Sequence changes in a minibinder for a putative PEP-binding protein

An arginine on one of the target's helices met the starting binder at a pair of acidic side chains, beside a shallow patch of alanine and proline. The target was a putative PEP-binding protein from Gemmiger, possibly a single domain of it, and the binder had 88 residues. All structures and effects of mutation described here were predicted by computation, not measured.

Target sequence: MLLRTCDTRADDDAPWAGETQDRLRGNRLFKPQIRALLRAATDGDLRVVFPMIKDVADWDRCVDEVNTCRDELLAEGRETGSMMLGCVVDMPSAAVMAGDMMEHGAQLMAVDIEDLTRYTLGLVQNPTAAVNQLTNPAVLRLVSGILEQAQEHGAQVYLCGITVAAVDAMPAYLKLGIRTFSAEPAALLPLKKLLMEQEL

Starting binder: GRRRIRLDDLDRFLNDDDDDDDDDDDEFVFDFDDDFPFDIHFTRDADNLGGSIYVTLRFRPDADFDDEDGDDEIEDDLADLLRLFLRR

Folding the sequences together gives this model.
Amino acid sequence: MLLRTCDTRADDDAPWAGETQDRLRGNRLFKPQIRALLRAATDGDLRVVFPMIKDVADWDRCVDEVNTCRDELLAEGRETGSMMLGCVVDMPSAAVMAGDMMEHGAQLMAVDIEDLTRYTLGLVQNPTAAVNQLTNPAVLRLVSGILEQAQEHGAQVYLCGITVAAVDAMPAYLKLGIRTFSAEPAALLPLKKLLMEQEL
Amino acid sequence: GRRRIRLDDLDRFLNDDDDDDDDDDDEFVFDFDDDFPFDIHFTRDADNLGGSIYVTLRFRPDADFDDEDGDDEIEDDLADLLRLFLRR
């Protein structure tokens, strides 16, 4: 099963990155991406996660755009596939509101562990400092809360954004209840080896 | 360091599921035409032995694309790329 992540977040040094906090709504590429995803979903199972979701209103707007795009494509005579939709948890508000987004139909929670750590601990001036704090008790508590809500709602939870430098922190998340880890190519083998050595 | 993958090398990358040599620890970035507005990063689920590939789409800040009718062209190009991954 191929999982596709739709990340529309601008890079921190992108020309428009400092102008608006509501990038999902204002990005001219948002609608073309959704239409492309819907068309491609005819060829297989597609799972899509929206980044930069701060609350349920942002989530509802993403779902409304998907539905609008589907209706437009069908009116144009284009075929569309089904998609499983969810959120990237890249900020603490998304973690706090995760249960409410699941109540509103979110089926996936992709926890970007480095971004969540960075914003939870106020490390935005030094983005690489988050790697040393991935097992901070505040971050673990936020992820534990997501896992509890996901169990109640039947949603899936996985960690993403795992770099080579983050591998050593992952046993703590395995013990917390995380069972699916998405990592950069260079981290895959070291992570698999380390997690296989752990006792559950 | 980032690596660039040309589109014609993509098939080798997608079929390299059993690589137990990890000397190559760079993040992969696909090198499409200069006008393509996306950078594509591969991530994999470490617990998923089926070879799932997670693709993150990022806005390319240095992309220079003609946007008068560009939204339809972006949509078509992205759909073709996504289908390539789904059919693997």

That arginine was the target's Arg39. The binder's second helix lay across it, while the binder's third strand approached target residues 180 to 188.

The first variant changed Thr43 to Tyr, Asp71 to Leu and Phe85 to Tyr. On the target, Thr43 had hydrogen-bonded to Ser182 and touched Ala183, Asp71 had paired with Arg28 and touched Pro32, and Phe85 had no steady partner. Relative to the starting design, predicted binding improved, and all three mutations were carried forward. In a shifted pose, Tyr43 lay against the target's Ala183 and Glu184, Leu71 against Pro32, and Tyr85 against Met1. The binder's Ile53 also gained backbone bonding to target Leu2. Broader packing and strand pairing may have outweighed the lost polar contacts.

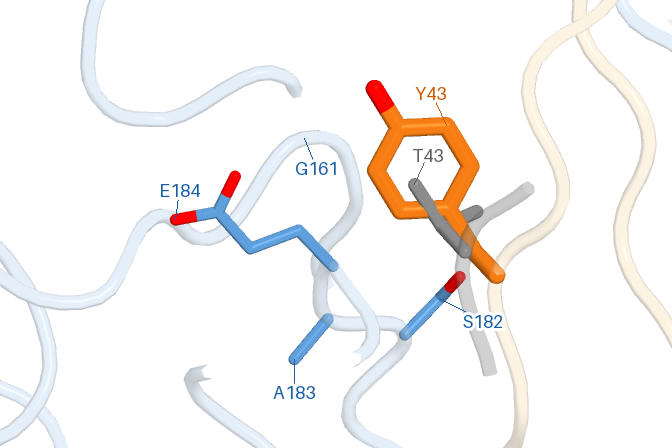
Thr43 to Tyr, old side chain gray and new orange, with target Gly161, Ser182, Ala183 and Glu184 in blue. In every panel, a dashed line is a polar contact in that particular model; the text counts only contacts that most of the models share.

Asp24 to Ile, Asp25 to Gly and Phe65 to Leu came next. Of these loop residues, only Phe65 had steadily engaged the target, at Arg25 and Leu29. The variant bound less well than the current lead in the prediction. Ile24 reached target Leu188 and Leu189, and Leu65 kept Leu29, but the backbone bond to Leu2 disappeared, a loss that the new packing apparently did not repay.

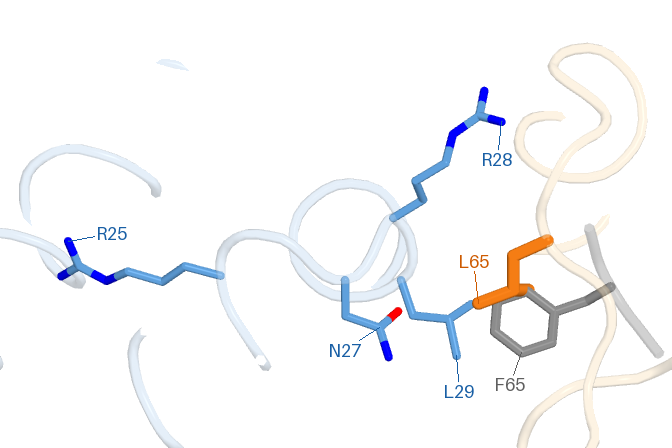
Phe65 to Leu, with target Arg25, Arg28 and Leu29.

Another variant combined Phe13 to Gln, Glu75 to Tyr and Leu78 to Trp. Phe13 had rested on the target's Pro185 and Leu78 on Gln33 and Ala36, while Glu75 had formed salt bridges with Arg35, Arg39 and Arg78. What followed was a severe impairment of predicted binding. No reliable pose emerged. Aromatic rings may have crowded this shallow surface while leaving its arginines without an important counter-charge.

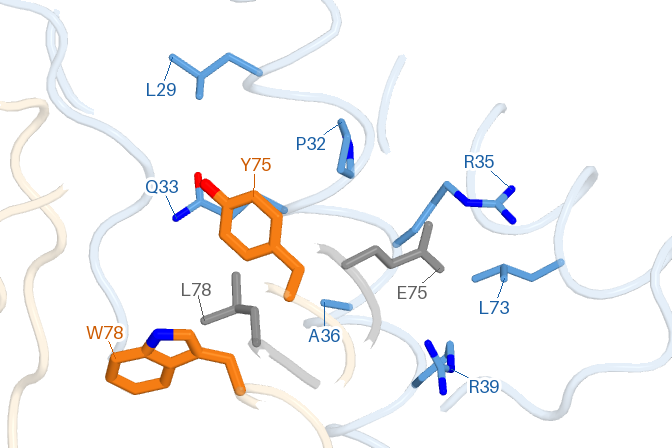
Glu75 to Tyr and Leu78 to Trp, with target Gln33, Arg35, Ala36 and Arg39.

Phe13 to Met, Tyr43 to Arg and Ile74 to Ala replaced residues that had touched the target's Pro185, Ala183 and Glu184, and Leu29, respectively. Against the current lead, these mutations were predicted to weaken binding. Arg43 hydrogen-bonded to target Ser182, but Met13 and Ala74 found no lasting partners, suggesting a loss of useful nonpolar packing.

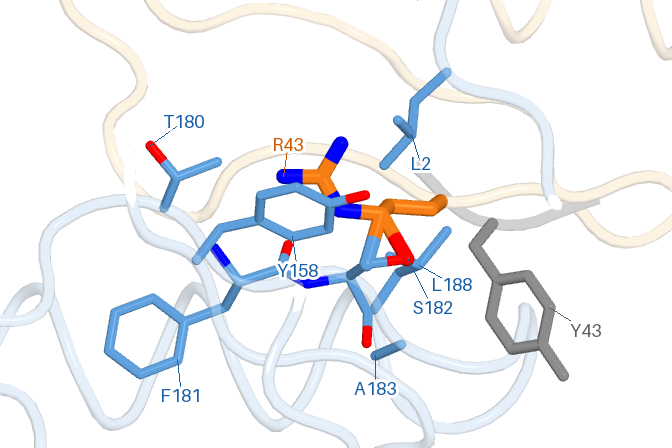
Tyr43 to Arg, with target Tyr158, Ser182 and Ala183.

Ala63 to Glu, Phe65 to His and Ile74 to Glu were tested together. The Ala63 backbone had bonded to the target's Arg25, Phe65 had covered Arg25 and Leu29, and Ile74 had also touched Leu29. This variant was expected to bind far worse. Its placement was uncertain, but surrounding a leucine with polar groups plausibly carried a desolvation cost.

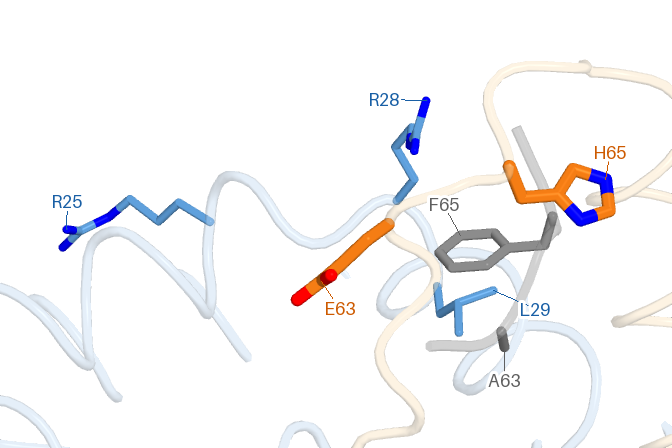
Phe65 to His and Ala63 to Glu, with target Arg25, Arg28 and Leu29.

The next mutations were Asp64 to Asn, Glu75 to Pro and Arg83 to Lys. Asp64 had grazed the target's Arg25, Glu75 had paired with the arginine cluster, and Arg83 had contacted Arg39, Ala40 and Asp43. The computed consequence was a large loss of binding, with no dependable pose. Proline, which lacks both a charge and a backbone amide hydrogen, may have removed the salt bridges and distorted the helix.

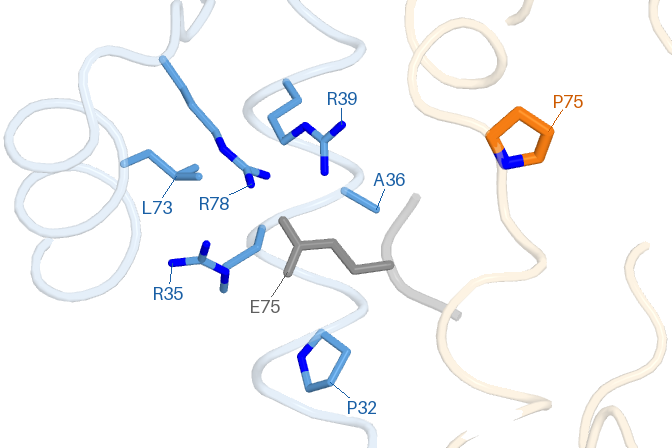
Glu75 to Pro, laid onto the earlier pose, with target Arg35, Arg39 and Arg78.

Asp16 to Trp, Phe38 to Thr and Phe65 to Gln altered a residue without steady contacts and two rings adjoining the target's Leu29. Phe38 had also touched Cys6 and Gln33. Compared with the current lead, modelled binding declined. Trp16 reached target Leu189, but Thr38 lost its contacts and Gln65 made only a backbone bond to Arg28. Uncovering Leu29 was a likely cost.

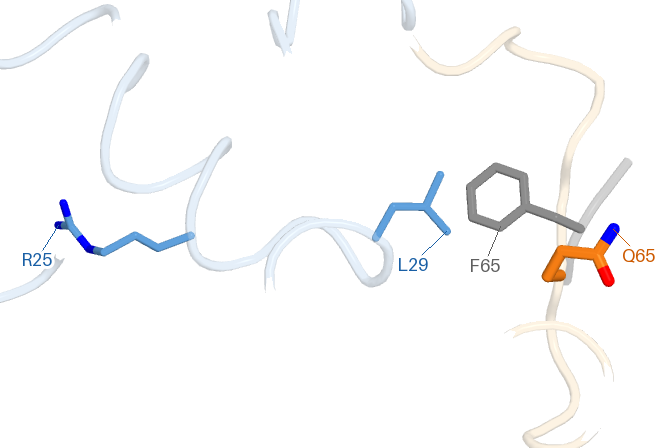
Phe65 to Gln, with target Arg25 and Leu29.

A further variant carried Ala46 to Tyr, Thr56 to Val and Arg83 to Met. On the target, Ala46 had bonded to the Phe181 backbone and touched Leu191 and Lys192, Thr56 had touched Arg4, and Arg83 had formed a salt bridge with Asp43. It was predicted to bind more weakly. Tyr46 kept the backbone bond but traded Leu191 for Leu195, and Val56 stayed on Arg4. Met83 packed against Asp43 without offering it a polar partner, which may have contributed.

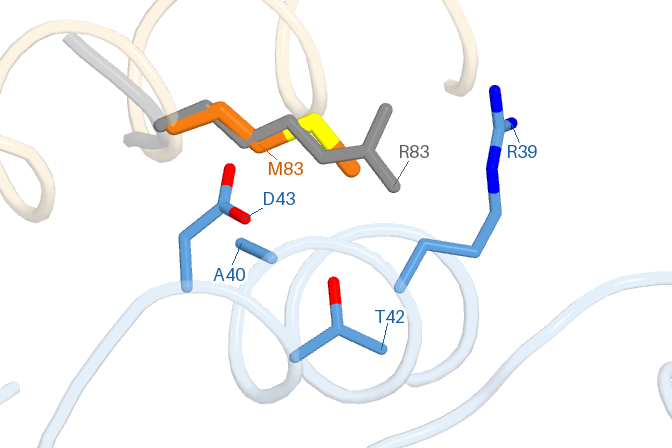
Arg83 to Met, with target Arg39, Ala40 and Asp43.

Arg44 to Ile, Phe65 to Gln and Asp76 to Ile removed side chains that had met the target's Leu188, Arg25 and Leu29, and Arg39, respectively. The result was a steep fall in predicted binding. No trustworthy pose was found. Because Gln65 had appeared before with milder results, the loss of Arg44 or of the Asp76 salt bridge may have added to the damage.

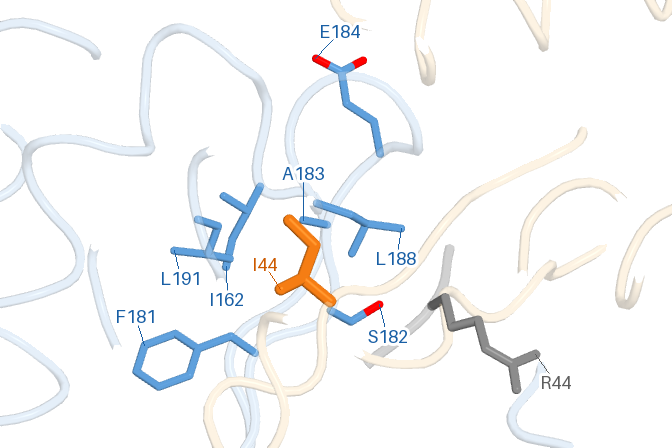
Arg44 to Ile, laid onto the earlier pose, with target Ala183, Leu188 and Leu191.

Phe38 to Met and Phe65 to Leu, both at rings beside the target's Leu29, accompanied Pro61 to His. Pro61 had contacted target Asp22 and Arg25. Relative to the current lead, the computed binding was poorer. Leu65 retained its neighbours and His61 its backbone bond to Arg25, but Met38 touched only Gln33. A flexible chain perhaps filled this site less well than a ring.

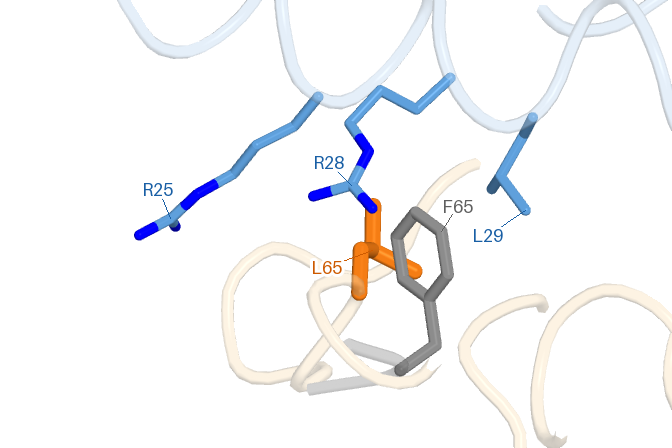
Phe65 to Leu, the old binder laid onto the new pose, with target Arg25, Arg28 and Leu29.

Asp45 to Asn, Leu57 to Val and Ala63 to Gly were then combined. Asp45 had only brushed the target near Thr180, Leu57 had packed against Leu3 and Gln33, and Ala63 had bonded to Arg25. The variant was modelled as a weaker binder. Asn45 touched target Thr180, but Gly63 lost its bond. Val57 kept backbone pairing with Arg4 yet lost the packing, probably because it was too short.

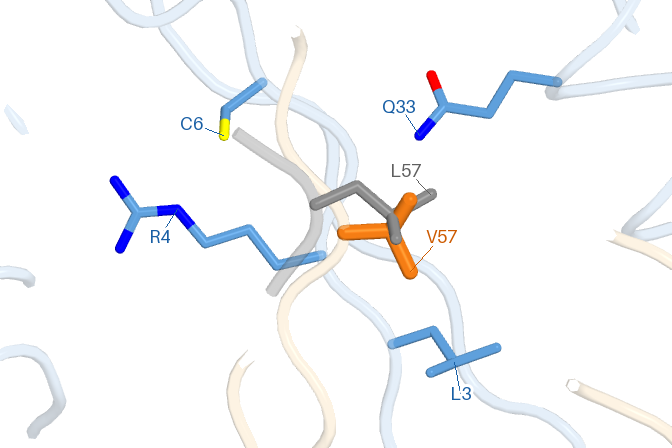
Leu57 to Val, with target Leu3, Arg4 and Gln33.

Arg44 to Asp, Leu78 to His and Ala79 to Glu affected a contact with the target's Leu188 and two helical positions over Ala36. Predicted binding was greatly impaired, and the binder could not be placed with confidence. Polar side chains probably suited these nonpolar surfaces poorly.

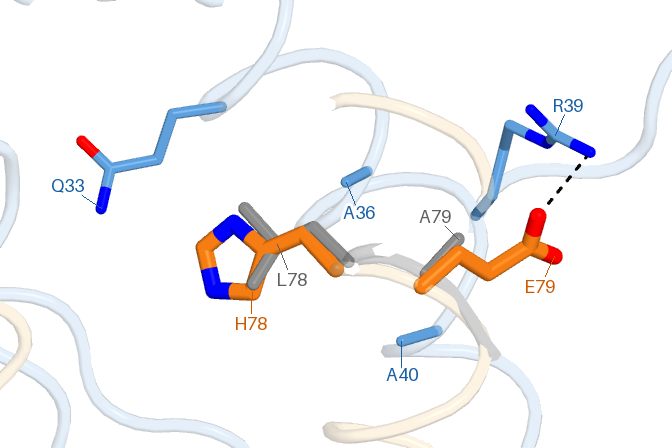
Ala79 to Glu and Leu78 to His, with target Gln33, Ala36 and Arg39.

Another set comprised Asp47 to Leu, Phe59 to Leu and Arg83 to Ser. Asp47 had lacked a steady partner, Phe59 had spanned the target's Cys6, Asp22, Arg25, Gly26 and Leu29, and Arg83 had contacted Arg39, Ala40 and Asp43. Against the current lead, predicted binding improved greatly, and all three were carried forward. Leu47 packed against target Phe181 and Leu195, Ser83 hydrogen-bonded to Asp43, and Leu59 only grazed Cys6 and Leu29. The binder's Asp45 also gained a bond to the target's Phe181 backbone. The new hydrophobic contact was a plausible cause, although no mutation was tested alone.

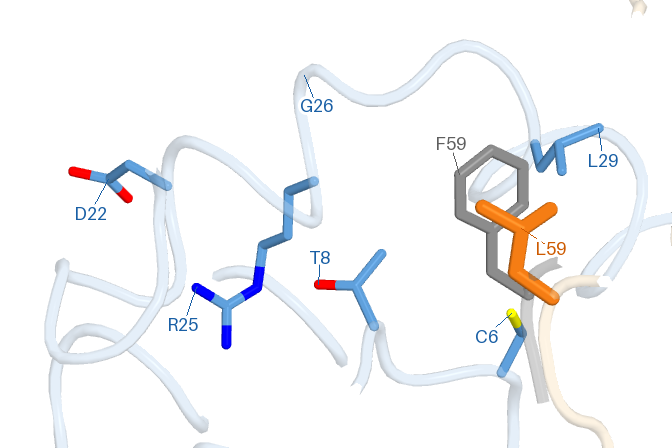
Phe59 to Leu, with target Cys6, Asp22, Arg25 and Leu29.

Phe38 to Glu, Arg44 to His and Ala46 to Asp were made in this new lead. Phe38 had covered the target's Cys6, Leu29 and Gln33, while Arg44 and Ala46 had paired with the backbone at Ala183 and Phe181 and touched Leu188 and Leu191. The variant was expected to bind much worse. The pose moved and all three positions lost steady contact, consistent with carboxylates being unwelcome on nonpolar patches.

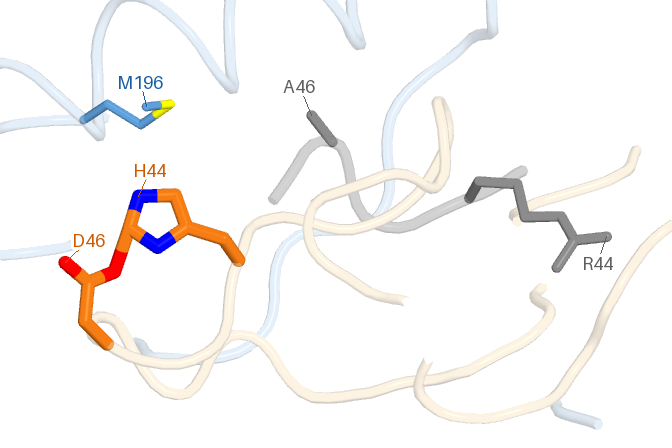
Arg44 to His and Ala46 to Asp, the old binder laid onto the new pose, with target Met196.

Phe38 to Tyr, Leu59 to Arg and Leu86 to Met changed two residues near the target's Cys6 and Leu29, and a leucine nestled among Met1, Ala40, Asp43, Gly44 and Leu46. What followed was a drop in predicted binding. Tyr38 kept target Cys6 but exchanged packing on Leu29 for a hydrogen bond to its backbone, Arg59 touched Leu29, and Met86 lost Ala40. The binder's Ile74 also left Leu29, so poorer nonpolar cover may have been responsible.

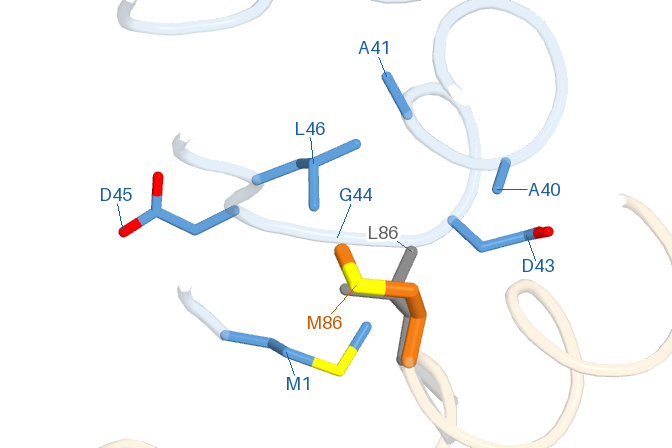
Leu86 to Met, with target Met1, Ala40, Asp43 and Leu46.

The best design overall therefore carried Tyr43, Leu47, Leu59, Leu71, Ser83 and Tyr85. It had a confidently modelled interface and was predicted to bind far better than the start.

Final binder: GRRRIRLDDLDRFLNDDDDDDDDDDDEFVFDFDDDFPFDIHFYRDALNLGGSIYVTLRLRPDADFDDEDGLDEIEDDLADLLSLYLRR

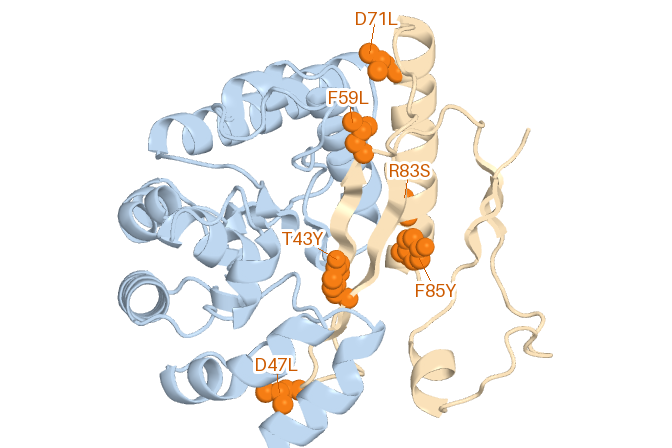
The final complex, target pale blue and binder pale orange, with side chains that differ from the start as orange spheres.

The predictions favored backbone pairing of binder residues 53 to 57 with target Leu2 and Arg4, and of residues 44 to 46 with Phe181 and Ala183. Around these, they favored Tyr43 over target Ala183, Arg44 along Leu188, a small Ala46 by Leu191, and Leu47 on Phe181 and Leu195. The target's Leu29 was best covered by the binder's Phe38, Phe65 and Ile74, with Leu57 reaching Leu3 nearby. On the binder's helix, the preferred pattern was acidic Glu75 and Asp76 facing the target's arginines, nonpolar Leu78, Ala79, Leu82 and Leu86 along Ala36 and Ala40, and a small hydrogen-bonding Ser83 beside Asp43.

Since mutations always came in groups, each preference remained an inference. The predictions disfavored polar or shortened side chains at the hydrophobic contacts, bulky rings or proline on the helix face, and variants that gave up Arg44 or the helix's acidic pair.